# Substitutions in a minibinder against a PqqD family peptide chaperone

The target was an HPr-rel-A system PqqD family peptide chaperone from Oxalobacteraceae.

Target sequence: MSKPMIWHIISPLSLHMRVWGNEAVAYDALSGNTHLLSLAAAQVLAKIREAPAHAASLAQVLTDLAPGESIDESHAKLEAILAELAGIFLITPAAP

Starting minibinder sequence: MKVKIRKKISKKNGLTLKSAKELKDNGKIKEAIFTLPGYGIIKGRIYFKPKDPPEIVAEVFVENPSPELIKKIKRLLDRHLEIIKNL

A model of the two together, with the target as the first chain:
Amino acid sequence: MSKPMIWHIISPLSLHMRVWGNEAVAYDALSGNTHLLSLAAAQVLAKIREAPAHAASLAQVLTDLAPGESIDESHAKLEAILAELAGIFLITPAAP
Amino acid sequence: MKVKIRKKISKKNGLTLKSAKELKDNGKIKEAIFTLPGYGIIKGRIYFKPKDPPEIVAEVFVENPSPELIKKIKRLLDRHLEIIKNL
């Protein structure tokens, strides 16, 4: 049974990002690290930056980017993206 | 064979509070991690040079990179510097 998690930007004021074409760069001023992100990952990150969000609403972002994909495909991609962004310390889950 | 890839950019006058803190760290070499999809992690160095205006330098060392990897790294360093010059 999956836990209902809300995803947050770990440090919103230290996160800087810009999009160039189908890529984005995210810079974390606290760590000094820079990450090249896919457009999909950047769109998910931007959505979380607007407001903390559940996986269900984030999956909508991926559906909008690739309308021909099934819901299951969008959720699988989202899970990978969230793991990637958390693994590089940009986002964190919080319990309700 | 190791290849050094190096980019630099000038800081403008009218620094932000965050950029002023970075100037106080002038002369220190900061390690940084650059993450590239499909390749992984490249460690690099970021530091200021005491010029007028000051310069920010980003550099990495890469073992036997393909021409395509060199282009991608140059692009990433330029984009990184563009972001931080305005901080």

Nothing was measured in a laboratory, so every structure and outcome below is a computational prediction.

## Helix 2 and strand 2

The first candidate introduced L76→Y into the starting design, which served as the initial template (the best design so far, against which each candidate was compared). L76, in the binder's second helix, packed against V25 and L36 of the target. The substitution was predicted to destabilize the complex, and the template was retained. No reliable binding arrangement emerged for the tyrosine variant. A leucine resting on aliphatic side chains may have left too little room for a rigid ring with a polar tip.

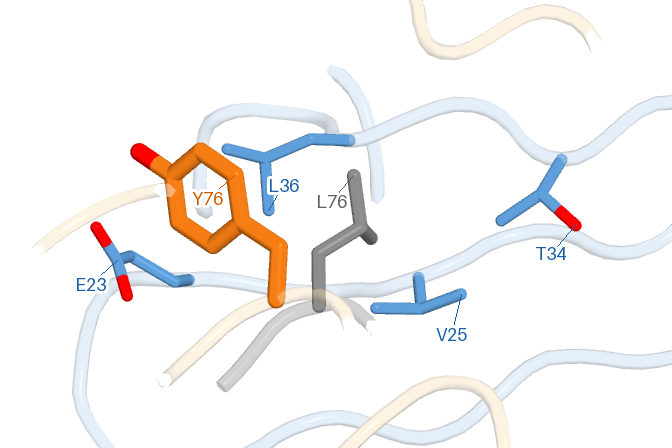
L76→Y near target E23, V25, T34 and L36, with the old side chain in gray, the new one in orange and the target's residues in blue. Throughout, dashed lines are the polar contacts of just the one model drawn; a bond that most other predictions lack is treated as absent in the text.

The next candidate combined F34→Q + E82→S. Binder F34, in strand 2, lay against target T34, while E82, in helix 2, formed a salt bridge with target R18. Together the substitutions were computed to be unfavorable and were discarded. The model could not place this binder with confidence. Glutamine gave up a hydrophobic ring and serine gave up the charge that paired with the arginine, so either loss could have been responsible.

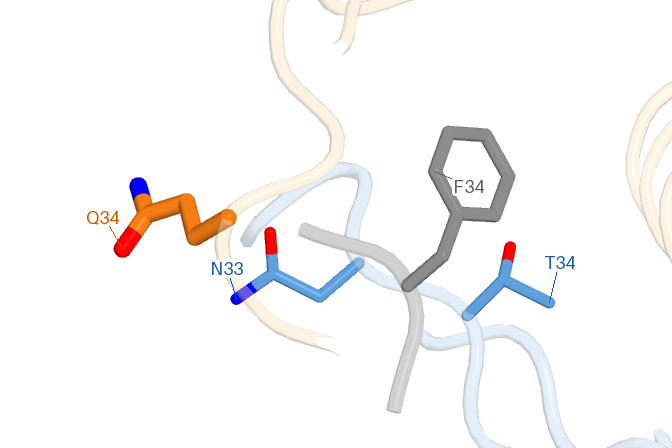
F34→Q beside target N33 and T34, with the variant superposed on the earlier design's pose.

In L36→E + R79→K, the first substitution replaced a strand 2 leucine that only grazed the target's own L36. The second replaced a helix 2 arginine that lay across target W20 and V25 and formed a salt bridge with E23. The pair was predicted to be deleterious, leaving the template unchanged. The position of the binder was again uncertain. Lysine preserved the charge but lacked arginine's flat guanidinium group, which suits an aromatic neighbor, and glutamate brought a charge close to a target leucine. Their effects could not be separated.

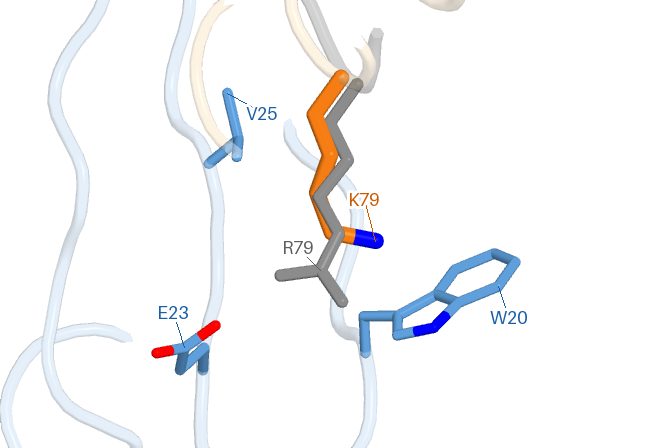
R79→K with target W20, E23 and V25.

## Strand 1, helix 1 and the region around P37

K8→Y altered a position in the binder's first strand that had no persistent contact with the target. It was predicted to stabilize the complex greatly, and this candidate became the template. The tyrosine made no persistent contact either, and elsewhere binder L76 lost its packing on target V25, as did I83 on target W20. The contacts therefore did not explain the gain. An indirect effect on the binder's fold was possible, since tyrosine is well suited to β-strands.

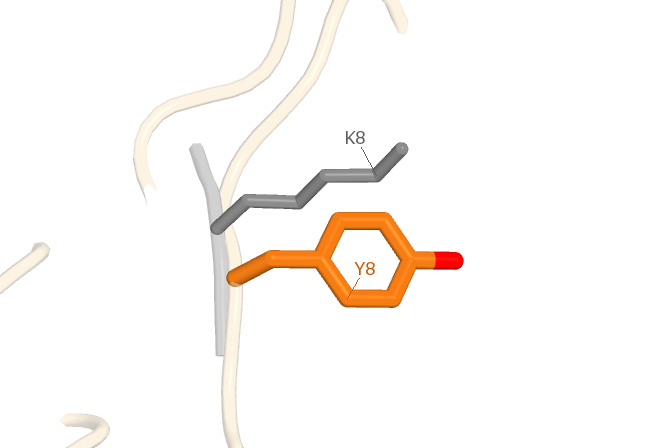
K8→Y, with no target residue near enough to be drawn.

On this template, L36→K + R79→E was tested. Binder L36 still only brushed target L36, and R79 rested on target W20 and V25. The computed effect was strongly unfavorable, and neither substitution was kept. K36 packed on target L36, while E79 retained the tryptophan and valine contacts and added a salt bridge to target R18. Binder K72 paired with target E23, and P37 shifted from target L36 to E84. New ion pairs were thus no guarantee of a better prediction. As with the earlier pair at these positions, a charge at 36, the loss of arginine at 79, or both may have been costly.

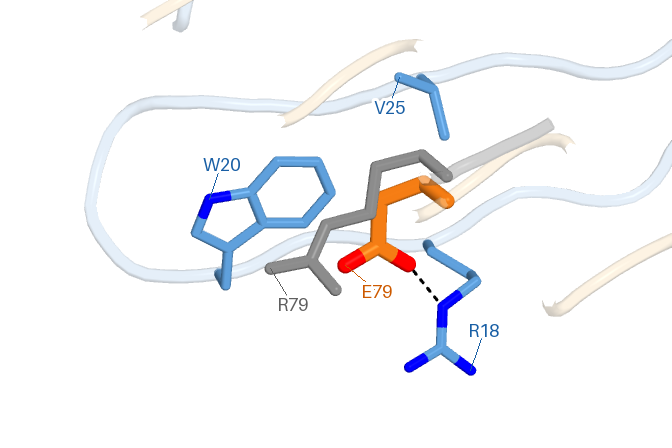
R79→E among target R18, W20 and V25.

P37→K changed the loop residue just after binder strand 2, where proline packed on target L36. The prediction was that it would be very harmful, so the proline stayed. Lysine lost the leucine contact and made only a glancing approach to target S38. A flexible, charged side chain was probably a poor replacement for a compact ring that both covered a hydrophobic residue and restrained the backbone.

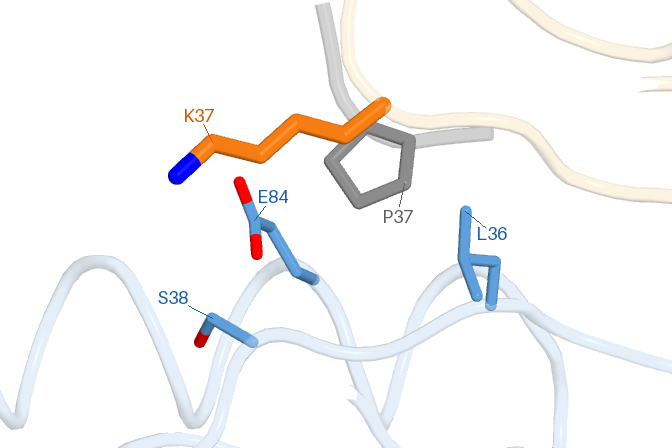
P37→K near target L36, S38 and E84.

The candidate N26→K + D52→E involved one residue in binder helix 1 and another in a loop, neither in steady contact with the target. It was predicted to be neutral and did not replace the template. Both new side chains also stayed clear of the target, although binder L76 regained its contact with target V25. Exchanging one polar residue for another at these sites apparently mattered little.

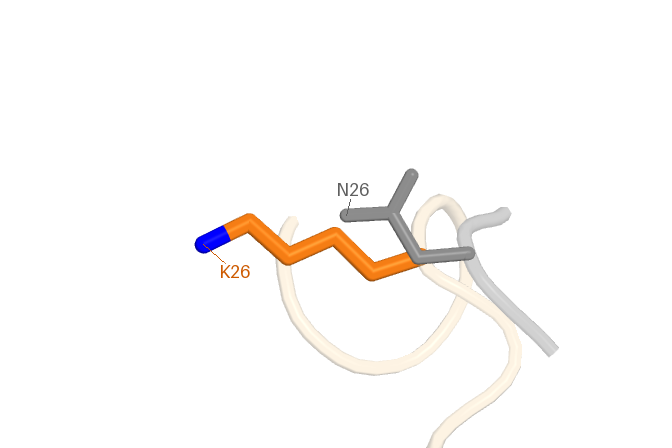
N26→K, which had no target residue within drawing distance.

With P37→M, the binder proline that rested on target L36 was replaced by a flexible hydrophobic residue. This was computed to destabilize the complex severely and was rejected. Methionine made a backbone hydrogen bond with target L36 and reached target L37, A41 and E84. Binder K72 gained a salt bridge to target E23, while I33 stopped packing on target N33. Because both lysine and methionine fared badly, despite the latter's added contacts, proline's shape and rigidity seemed more important than hydrophobicity alone.

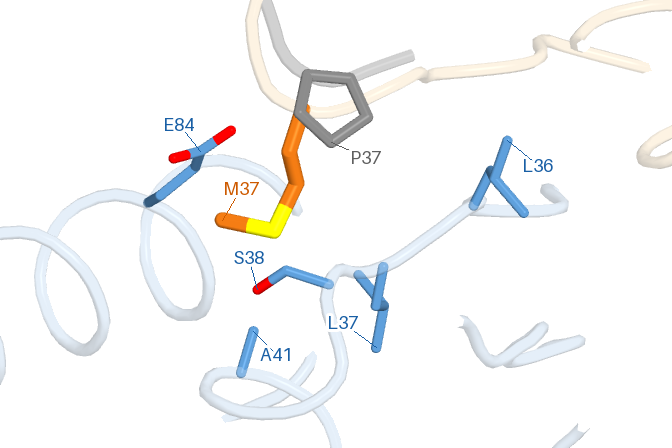
P37→M with target L36, L37, S38, A41 and E84.

## The loop and strand facing target residues 29 to 35

In the loop leading into binder strand 2, K30→F replaced a lysine that donated a hydrogen bond to the backbone of target L30. The substitution was predicted to be highly deleterious and was not adopted. No dependable model of the complex was obtained. A phenylalanine side chain cannot donate that bond, and its bulk may also have been awkward beside the target's loop.

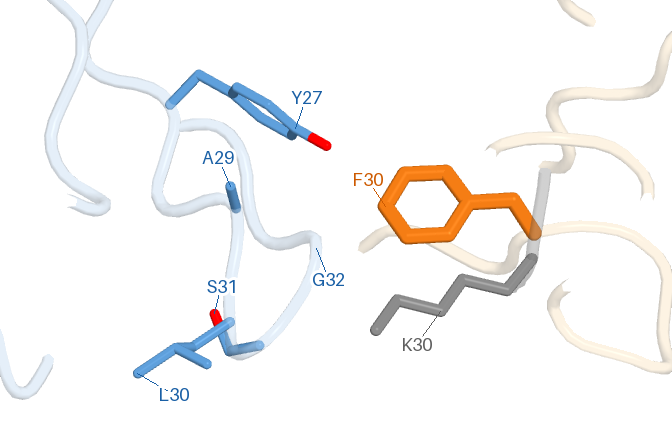
K30→F facing target Y27, A29, L30, S31 and G32.

K30→R + E31→L changed the same hydrogen-bonding lysine together with its neighbor, a glutamate that barely reached target S31. This combination was computed to be strongly unfavorable, and the template stood. Arginine bonded to the backbone of target A29 and L30, and leucine lightly touched G32. Binder K72 and R79 gained salt bridges to target E23, and L76 moved from target T34 to V25, but binder I33 lost its backbone hydrogen bond to target N33. Preserving a donor at position 30 was not enough. The larger arginine or the hydrophobic leucine may have disturbed the approach to strand 2.

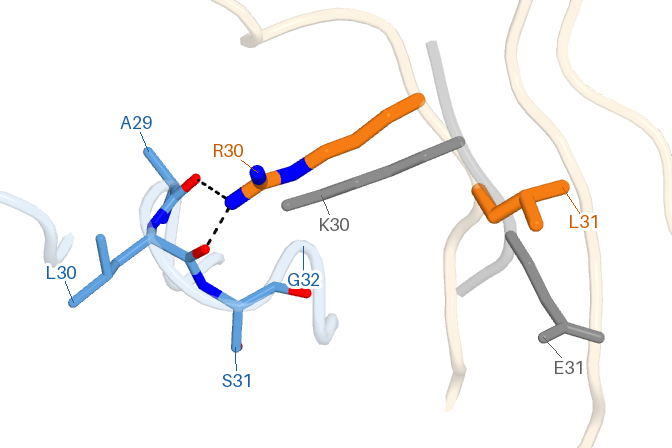
K30→R + E31→L alongside target A29, L30, S31 and G32.

I33→Y fell within strand 2 itself. Binder I33 packed on target N33, hydrogen-bonded to it through the backbone, and paired main chain to main chain with target T34. The substitution was predicted to be harmless but offered no advantage, so isoleucine was kept. Tyrosine reproduced all of these interactions, suggesting that the site had room for another large side chain that favors a strand.

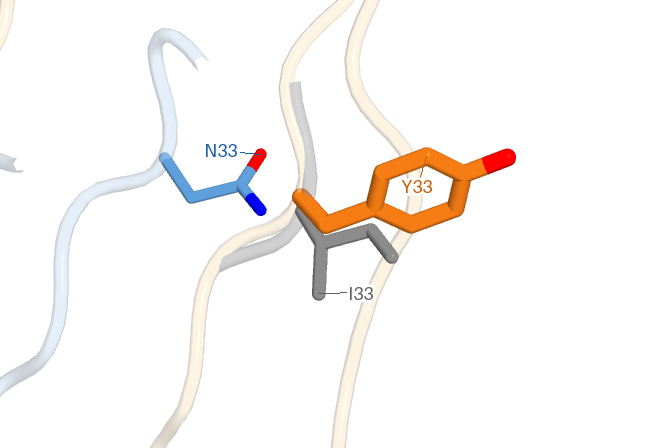
I33→Y beside target N33.

I33→N placed a smaller, polar residue where the binder's isoleucine had lain against target N33 and paired with T34. A large destabilization of the complex was predicted, and the template was unchanged. The asparagine kept the original interactions and added a hydrogen bond to target N33. Binder K30 also bonded to the backbone of target A29, and L76 touched target V25. The contacts gave no account of the decline. Asparagine's lower strand propensity and smaller nonpolar surface offered a plausible explanation.

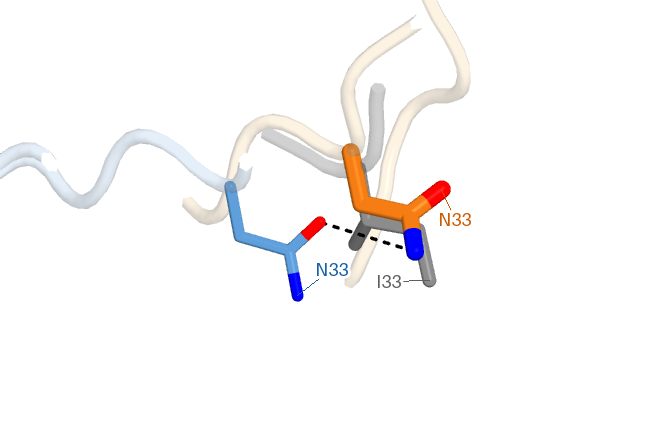
Binder I33→N opposite the target's N33.

I33→S shortened the same side chain further, removing most of the bulk that had rested on target N33. It was predicted to be very harmful and was set aside. Serine preserved the backbone pairing with target T34 but lost both the packing and the hydrogen bond with N33, while binder K30 came to lie on target G32. Taken together, the variants implied that position 33 needed a sizable, largely nonpolar side chain.

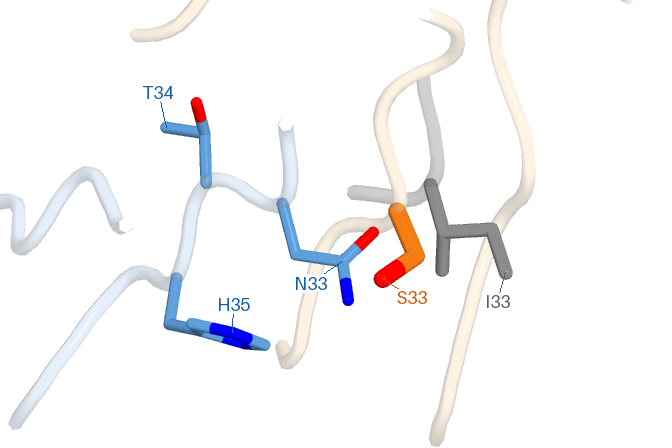
I33→S with target N33, T34 and H35.

## The C-terminal region and the flanks of strand 2

The candidate H80→A + L87→I changed residues on either side of target Y27. Binder H80, in helix 2, packed on Y27 and T34 and hydrogen-bonded to T34, while the terminal L87 lay on target H16 and Y27. The pair was predicted to be beneficial and was carried forward as the template. Alanine scarcely touched T34, and isoleucine kept the leucine's partners. New packing appeared between binder A32 and target G32, binder I33 and target H35, and binder I46 and target Y27. Removing the histidine may have let the surfaces settle closer together, although neither substitution was tested alone.

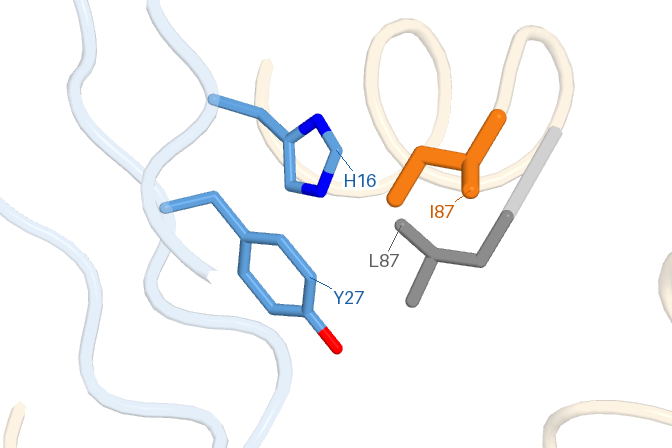
L87→I against target H16 and Y27.

E82→H + I83→M altered adjacent residues in helix 2. In the new template, E82 formed a salt bridge with target R18 and packed on W20, while I83 contacted target H16, R18, W20, V25 and Y27. The computed outcome was highly unfavorable, and both original residues were retained. Histidine still touched R18 and W20, but a hydrogen bond replaced the salt bridge. Methionine gained target M17 and lost V25, and binder I46 left target Y27 as A80 packed on target T34. The missing charge, a poorer fit at position 83, or both could have accounted for the result.

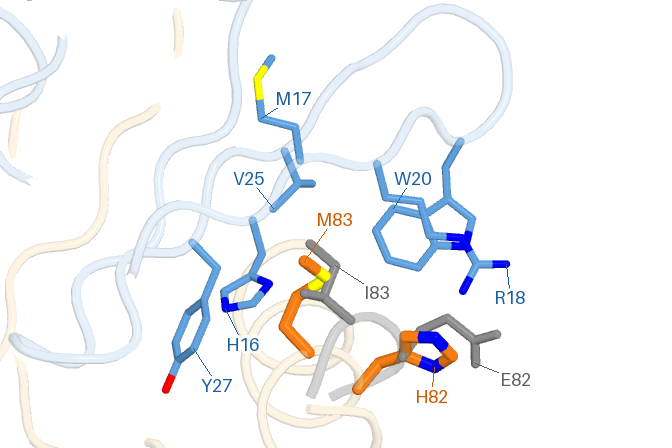
E82→H + I83→M over target H16, M17, R18, W20, V25 and Y27.

I87→Y put an aromatic ring at the binder's C-terminus, where isoleucine packed on target H16 and Y27. This was predicted to be deleterious and was not kept. Tyrosine hydrogen-bonded to H16 and packed on H16 and A29, but no longer met Y27. The new polar interaction apparently did not compensate for the way a compact aliphatic residue fitted between the target's rings.

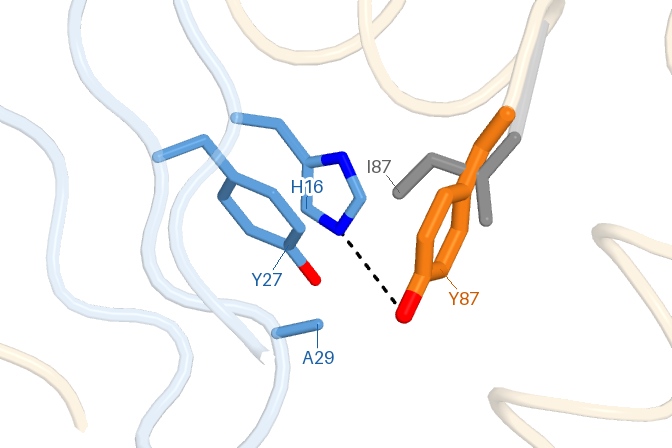
I87→Y near target H16, Y27 and A29.

L23→I + L36→V exchanged two binder leucines for β-branched residues. L23, in helix 1, had no steady target contact, whereas L36, in strand 2, now packed on target L36. The combination was predicted to be helpful and became the template. I23 just reached target Y27, V36 only brushed target L36, and binder R75 gained packing on target E23. These small contact changes did not readily explain the benefit. Valine's preference for strands or better packing within the binder might have contributed, but the credit belonged to the pair.

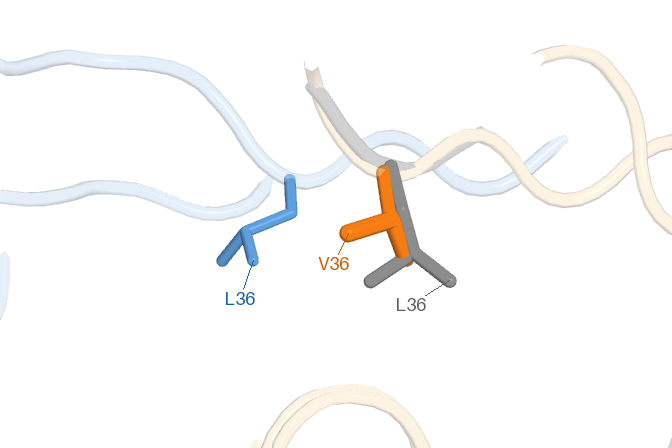
Binder L36→V next to the target's L36.

In A32→T + I87→W, the binder's strand 2 alanine had rested on target G32, and its terminal isoleucine on target H16 and Y27. The candidate was computed to destabilize the complex, so the template remained. Threonine kept the G32 packing and hydrogen-bonded to target N33 and to the backbone of S31, G32 and N33. Tryptophan retained H16 and Y27 and added A29. The richer contacts did not explain the decline. The result was consistent with a large ring being unwelcome at position 87, but the cost of burying threonine's hydroxyl could not be excluded.

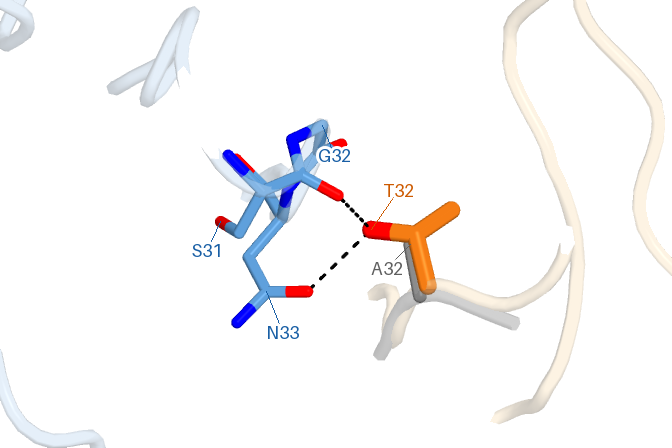
A32→T beside target S31, G32 and N33.

## The interface as a whole

The best design carried K8→Y + L23→I + L36→V + H80→A + L87→I. Its interface was modelled with confidence and was predicted to be far more favorable than that of the starting design.

Final minibinder sequence: MKVKIRKYISKKNGLTLKSAKEIKDNGKIKEAIFTVPGYGIIKGRIYFKPKDPPEIVAEVFVENPSPELIKKIKRLLDRALEIIKNI

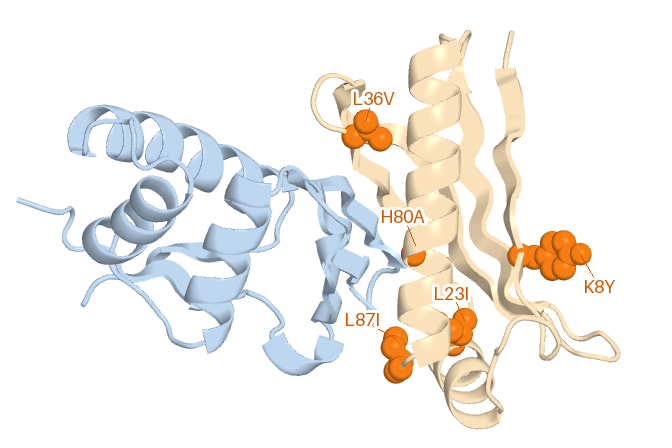
The final complex, with the target in pale blue, the binder in pale orange and the side chains that differ from the start as orange spheres.

The predictions favored a binder that paired a strand with the target's edge, using the backbones of binder I33 and T35 against target T34 and L36. Along this edge they preferred isoleucine or tyrosine at 33, proline at 37 and lysine at 30 in the preceding loop. Alanine at 32 and phenylalanine at 34 packed on target G32 and T34, and uncharged valine suited 36, although these three were only ever changed alongside other positions.

On the adjoining face, the favored design covered target H16, W20, V25, Y27 and L36 largely with aliphatic residues: L76, I83, I84 and I87, joined by I46 from strand 3. Binder R79 lay over W20 and V25, while R75 and E82 supplied opposite charges to target E23 and R18. A small residue at 80 was favored in combination with I87, and tyrosine at 8 gave a large predicted gain without steady contact with the target.

The predictions argued against small polar residues at 33, replacement of P37, and aromatic rings at 30, 76 or 87. With less certainty, since the evidence came from paired substitutions, they also disfavored a charge at 36 and the loss of R79 or E82. Extra hydrogen bonds and salt bridges repeatedly appeared in poorer candidates, and the computed preference seemed to lie with well-fitted nonpolar packing and a well-supported strand.